# Fitting a helical minibinder to a perlucin-like protein

The starting design is an 89-residue minibinder that sits against a perlucin-like protein from oysters (Ostreidae), mainly through its first and third helices.

Target: MFFRMRITSYTVFFCITYVLIFKTGFTESRCFYPWITFQKHCYMFGFNKKTWFDSKVECNKYNSYLARVETPAEDNWIIQQILALSKNTARYLWIGGNTLRKVGDWRWESTNEKVGYTFFYPLEPNSPTTERCLCYFSNRKKMLYWGDYICNGKIGFICERDN

Starting design: MIKEIFMEIFDAMSEEEKEAIRNMPPGKREIFNYALAKIVAELDLNTSDAEKVAKAAREFFKKHLPNEDISEYVELLVEVWLHFVKKKQ

Below, residues numbered up to 89 are the binder's, and higher numbers are the target's. Helices 1 and 3 flank the target loop running from Tyr121 to Pro128. Helix 1 also forms salt bridges, from Lys3 to Glu124 and Glu131 and from Asp11 to Arg140.

All structures and binding changes come from a model's predictions for each variant, not from measurements. Each round mutates the running best and is compared with it.

## Around Leu123 and Asn126

Q: Round 1 makes F6L and A37Q. Phe6 rests on Leu123 and Asn126, and Ala37 touches Asn126. What happens?

A: The pair is predicted to weaken binding greatly. Leu6 keeps only Leu123, and Gln37 hydrogen-bonds to Ser127 instead of touching Asn126. Glu8 reaches Arg140, while Lys3 loses Phe137. The looser hold on Asn126 may matter, but neither mutation can be blamed alone.

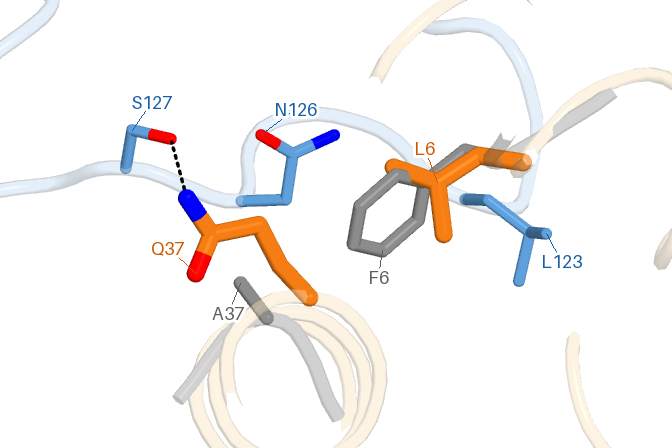
F6L and A37Q, with old side chains in gray, new ones in orange, and target Leu123, Asn126 and Ser127 in blue. These views use one predicted model apiece and draw its polar contacts as dashes; some don't hold up in repeat predictions, and the text doesn't count them.

Q: Asn33 hydrogen-bonds to the backbone of Pro122 and Pro125 and touches Leu123 and Asn126, while Leu36 leans on Leu123. How do N33G and L36H fare in round 2?

A: They are expected to hurt badly, and the model cannot place the binder reliably. Glycine has no amide side chain to hold the loop's backbone, and histidine is probably too polar a partner for Leu123.

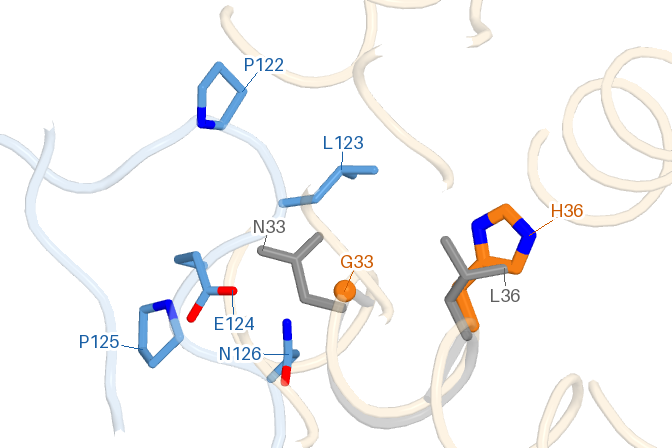
N33G and L36H, overlaid on the earlier pose beside the target loop from Pro122 to Asn126.

Q: Round 3 tries F6Y, F10G and D11E. Phe6 meets Leu123 and Asn126, Phe10 covers Tyr121, Pro122 and Leu123, and Asp11 pairs with Arg140. What is the effect?

A: Predicted binding weakens sharply, with no dependable arrangement of the complex. The tyrosine and glutamate are modest changes, so F10G is the natural suspect: it removes a central nonpolar ring and may destabilize helix 1.

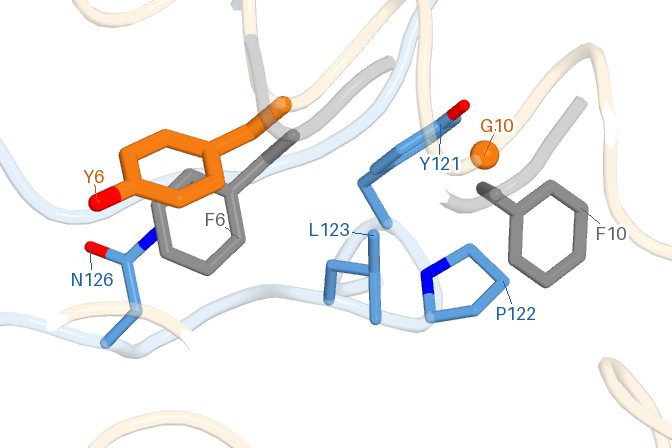
F6Y and F10G near target Tyr121, Pro122, Leu123 and Asn126.

## Along helices 1 and 3

Q: Met7 lies against Tyr121, Asn139 and Arg140, Glu30 against Pro125, and Ala37 against Asn126. What do M7F, E30Y and A37Q do in round 4?

A: This combination is expected to hurt a great deal. The binder's position becomes uncertain, leaving no contacts to explain why.

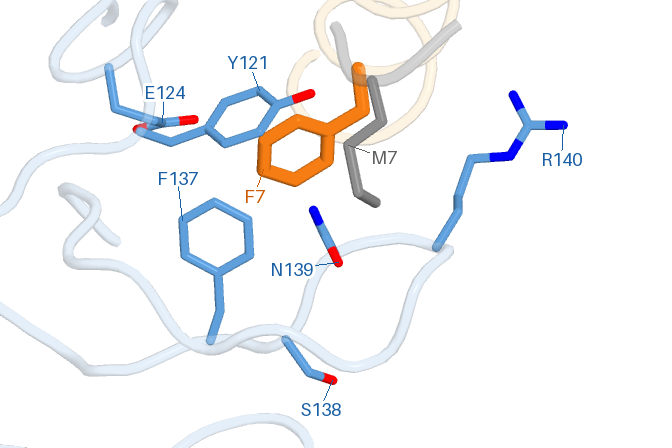
M7F, overlaid on the earlier pose near target Tyr121, Phe137, Asn139 and Arg140.

Q: Round 5 pairs F6L with Y34W. Phe6 contacts Leu123 and Asn126, and Tyr34 sits on Pro128. How does binding respond?

A: It is predicted to strengthen, and this variant becomes the running best. Trp34 spans Asn126, Pro128 and Thr129, and Leu6 keeps both of phenylalanine's partners. Ile9 loses Leu123, and Glu30 now lies near the like-charged Asp148. Tryptophan's broader ring plausibly covers the loop better, though its effect is not separated from that of F6L.

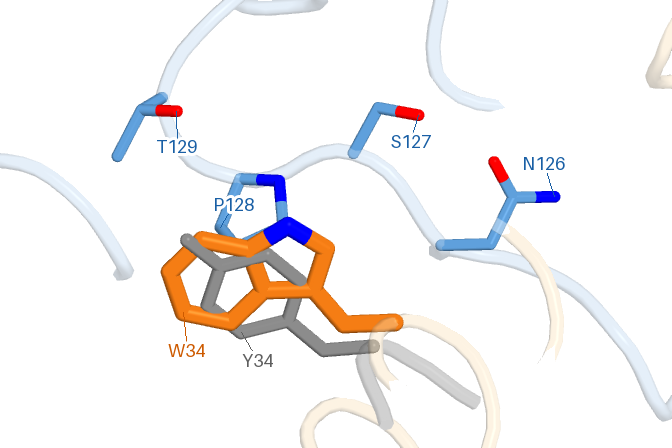
Y34W beside target Asn126, Ser127, Pro128 and Thr129.

Q: In the running best, Glu4 forms a salt bridge with Arg91, Met7 touches Tyr121, Asn139 and Arg140, and Met13, in a loop, touches Leu123. What follows from E4D, M7A and M13I in round 6?

A: A large weakening of binding is predicted. Asp4 keeps the bridge and Lys3 settles against Glu124, but Ala7 reaches only Tyr121, Ile13 has no lasting contact, and Asp11 loses its bridge to Arg140. The shorter side chains at 7 and 13 probably leave target surface uncovered.

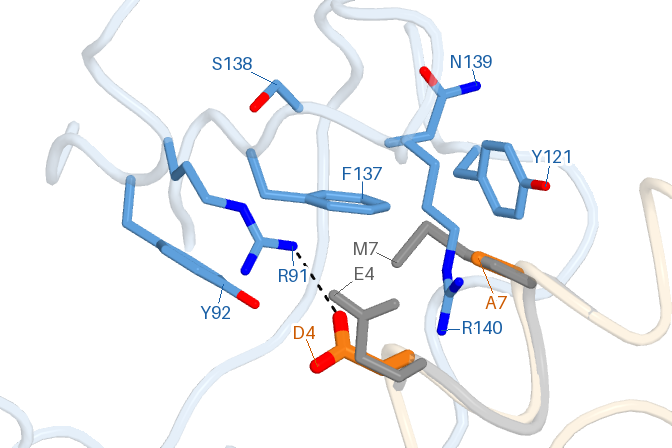
M7A and E4D among target residues including Arg91, Tyr121, Asn139 and Arg140.

Q: Round 7 brings F10L, E30N and A37V. Phe10 covers Tyr121 through Leu123, Glu30 touches Pro125 near Asp148, and Ala37 meets Asn126. How does it go?

A: The set is expected to hurt severely, and no trustworthy binding mode emerges. Any relief of repulsion at position 30 is not enough. Leucine may not replace the flat ring at 10, and branched valine suits a helix less well than alanine.

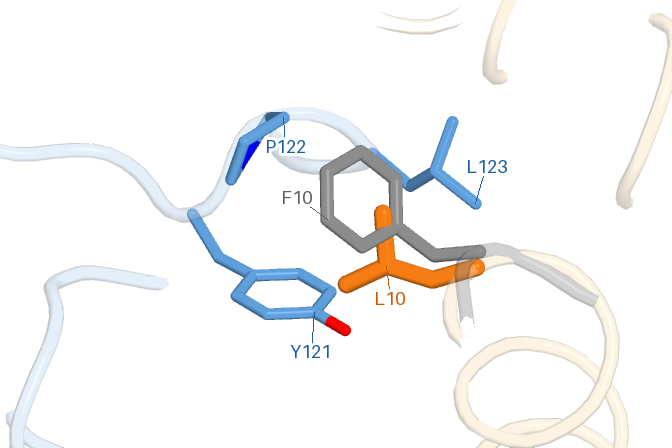
F10L, overlaid on the earlier pose with target Tyr121, Pro122 and Leu123.

Q: Met7 contacts Tyr121, Asn139 and Arg140, Asn33 bonds to the target loop's backbone, and Trp34 covers Asn126, Pro128 and Thr129. What about M7K, N33V and W34F in round 8?

A: Together they are predicted to weaken binding heavily, leaving the binder's placement in doubt. Each could contribute: lysine would bring positive charge near Arg140, valine's side chain cannot hydrogen-bond, and phenylalanine offers less surface than tryptophan.

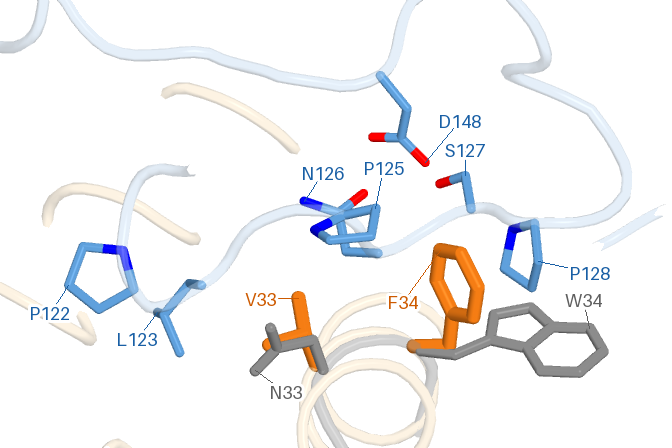
N33V and W34F, overlaid on the earlier pose near target Pro122, Pro125, Asn126 and Pro128.

## The arginine edge and the Pro125 to Pro128 stretch

Q: Round 9 tests E4D, E8R and A37N. Glu4 pairs with Arg91, Glu8 grazes Arg140, and Ala37 touches Asn126. What results?

A: These mutations are expected to hurt considerably. Asn37 keeps Asn126 and adds a hydrogen bond to Ser127, but Asp4 leaves Arg91 and only brushes Arg140. Arg8 presses against Arg140, and Leu6 loses Leu123 and Asn126. Repulsion between the arginines may displace helix 1.

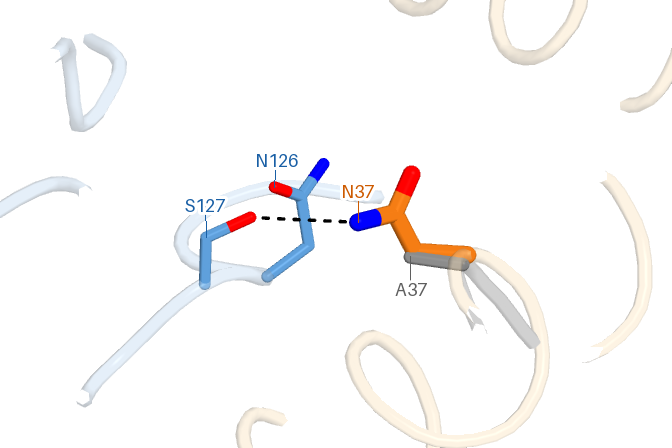
A37N next to target Asn126 and Ser127.

Q: With Glu4 bridging to Arg91, Leu36 on Leu123 and Ala37 on Asn126, what do E4N, L36F and A37L do in round 10?

A: Binding is predicted to be much weaker, and the model is unsure where the binder goes. Neutral asparagine cannot form the salt bridge, and the bulkier nonpolar pair on helix 3 may fit the loop poorly.

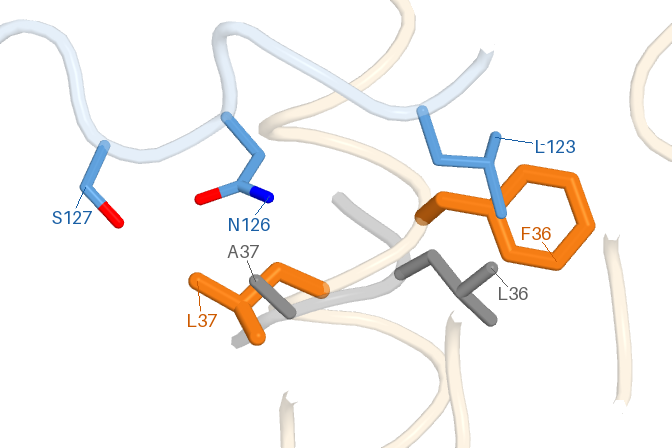
A37L and L36F near target Leu123, Asn126 and Ser127.

Q: Round 11 combines E4D, E30Y and A37Q. Glu4 pairs with Arg91, Glu30 touches Pro125 close to Asp148, and Ala37 contacts Asn126. What is the outcome?

A: The trio is expected to help, and all three pass into the running best. Tyr30 lies against Gly104, Pro125 and Pro128. Asp4 and Gln37 keep their predecessors' partners, while Leu6 loses Asn126. A likely benefit is swapping a repelled charge for a ring that suits prolines. Yet E30Y and A37Q were also in round 4, so their value seems to depend on the surrounding sequence.

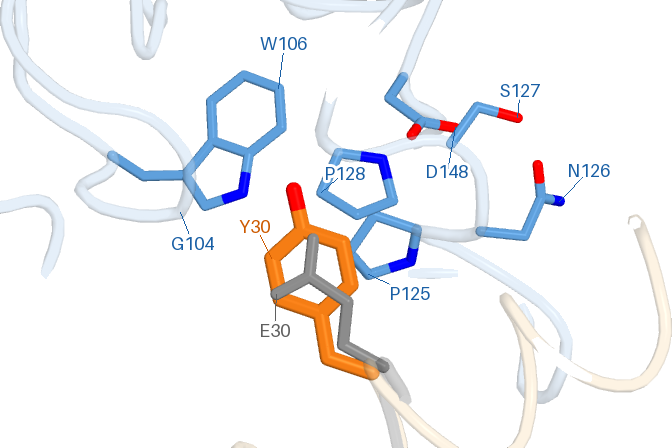
E30Y among target residues including Gly104, Pro125, Pro128 and Asp148.

## Helix 1 and the neighboring strands

Q: Asp4 pairs with Arg91, Met7 meets Tyr121, Asn139 and Arg140, and Trp34 covers Asn126, Pro128 and Thr129. How do D4E, M7E and W34F perform in round 12?

A: They are predicted to weaken binding greatly, and no reliable complex is found. D4E only restores the original residue. More likely causes are a charge against Tyr121, even with Arg140 nearby, and the smaller ring at 34.

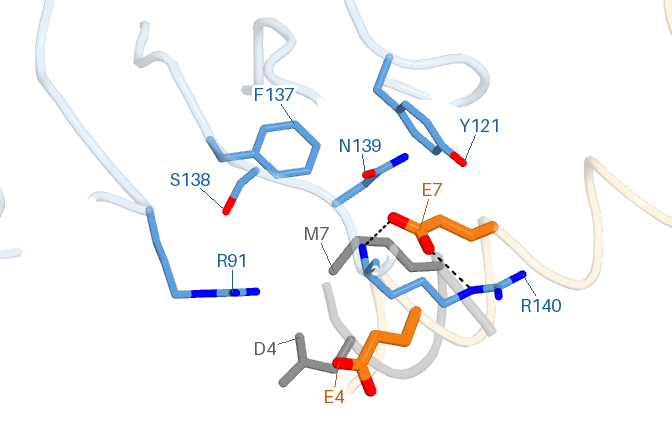
M7E and D4E near target Arg91, Tyr121, Phe137 and Arg140.

Q: Round 13 makes M7F, L43T and N46S. Met7 touches Tyr121, Asn139 and Arg140, while Leu43 and Asn46 sit in a loop with no lasting target contact. What changes?

A: Binding is predicted to strengthen, making this the running best. Phe7 keeps Tyr121 and Asn139 and trades Arg140 for Phe137 and Ser138; Thr43 and Ser46 stay clear of the target. Leu6 gains Glu124, Ile9 regains Leu123, and Asn33 bonds to Leu123's backbone, though Glu8 loses a salt bridge to Arg140.

A ring between two target aromatics is a plausible gain, but the loop mutations may contribute indirectly. All of round 4's mutations are now present, which again points to context.

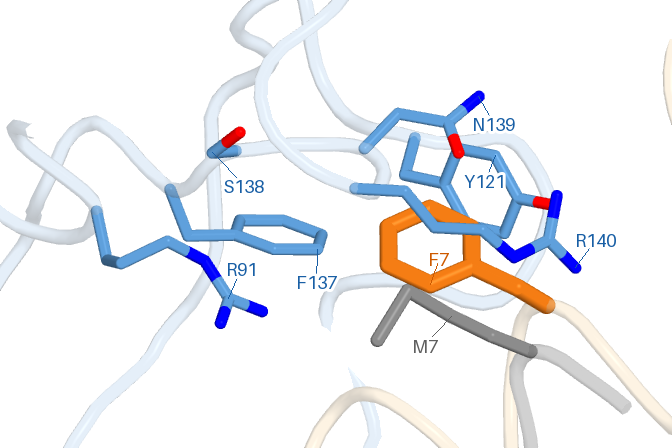
M7F among target residues including Tyr121, Phe137, Ser138 and Asn139.

Q: Met1 rests on Tyr92 and Tyr149, Asp11 pairs with Arg140, and Arg29 skims Phe120, Pro122 and Glu124. What do M1F, D11T and R29Y bring in round 14?

A: They are expected to hurt substantially, and the binder's location is unresolved. Threonine cannot keep the salt bridge, and the new rings may lack room.

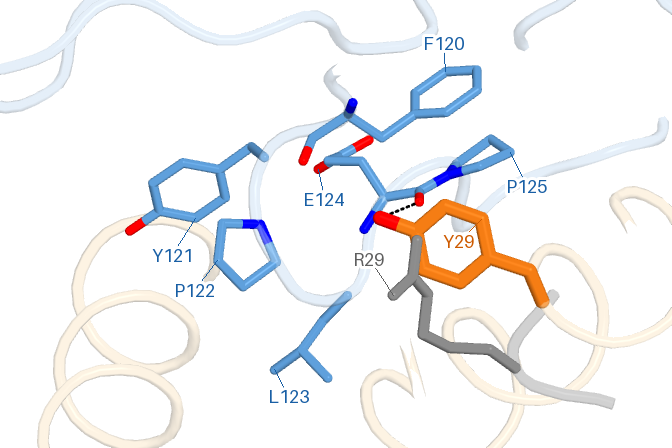
R29Y beside the target loop from Phe120 to Pro125.

Q: Round 15 tries M1G, F7I and R22Y. Met1 touches Tyr92 and Tyr149, Phe7 meets Tyr121 and Phe137 through Asn139, and Arg22 lightly contacts Pro122. How does it fare?

A: The prediction is far weaker binding, without a dependable placement. Glycine offers the tyrosines no side chain, and branched isoleucine probably cannot match phenylalanine's reach.

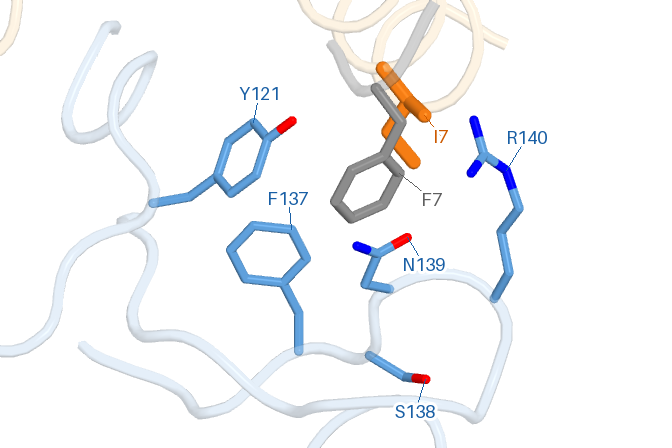
F7I, overlaid on the earlier pose near target Tyr121, Phe137, Ser138 and Asn139.

## What the target wants

The best design overall comes from round 13. It carries E4D, F6L, M7F, E30Y, Y34W, A37Q, L43T and N46S, and is predicted to bind far more strongly than the start, with a confidently modelled interface.

Final design: MIKDILFEIFDAMSEEEKEAIRNMPPGKRYIFNWALQKIVAETDLSTSDAEKVAKAAREFFKKHLPNEDISEYVELLVEVWLHFVKKKQ

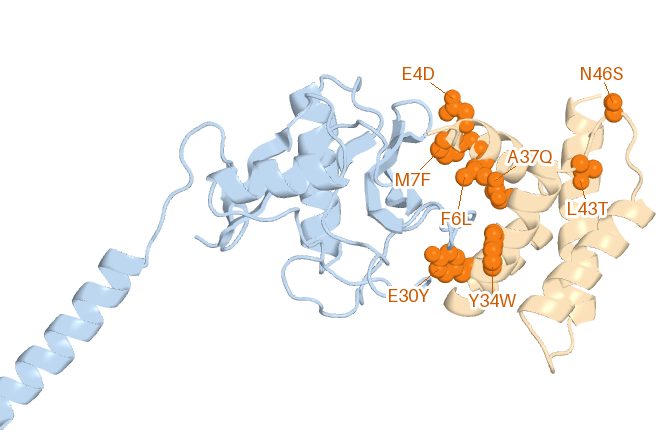
The final complex, with the target pale blue, the binder pale orange, and side chains that differ from the start as orange spheres.

The predictions favor nonpolar cover for Tyr121 through Leu123, centered on Phe10 and supported by Leu6, Ile9, Met13, Ile21 and Leu36. They favor aromatic rings at 7, between Tyr121 and Phe137, and at 30 and 34, with tyrosine over Pro125 and tryptophan over Pro128. Met1 covers Tyr92 and Tyr149.

Among polar residues, Asn33 holds the loop's backbone and Gln37 is accommodated beside Asn126. The favored charges complement the target's: Lys3 faces Glu124, Glu131 and Asp148, and acids at 4 and 11 face Arg91 and Arg140.

The predictions discourage shrinking the side chains at 7, 10 or 34, putting a charge at 7, removing the amide at 33, and placing positive charge near Arg140. These lessons are inferred from grouped mutations, so each needs rechecking in a new sequence context.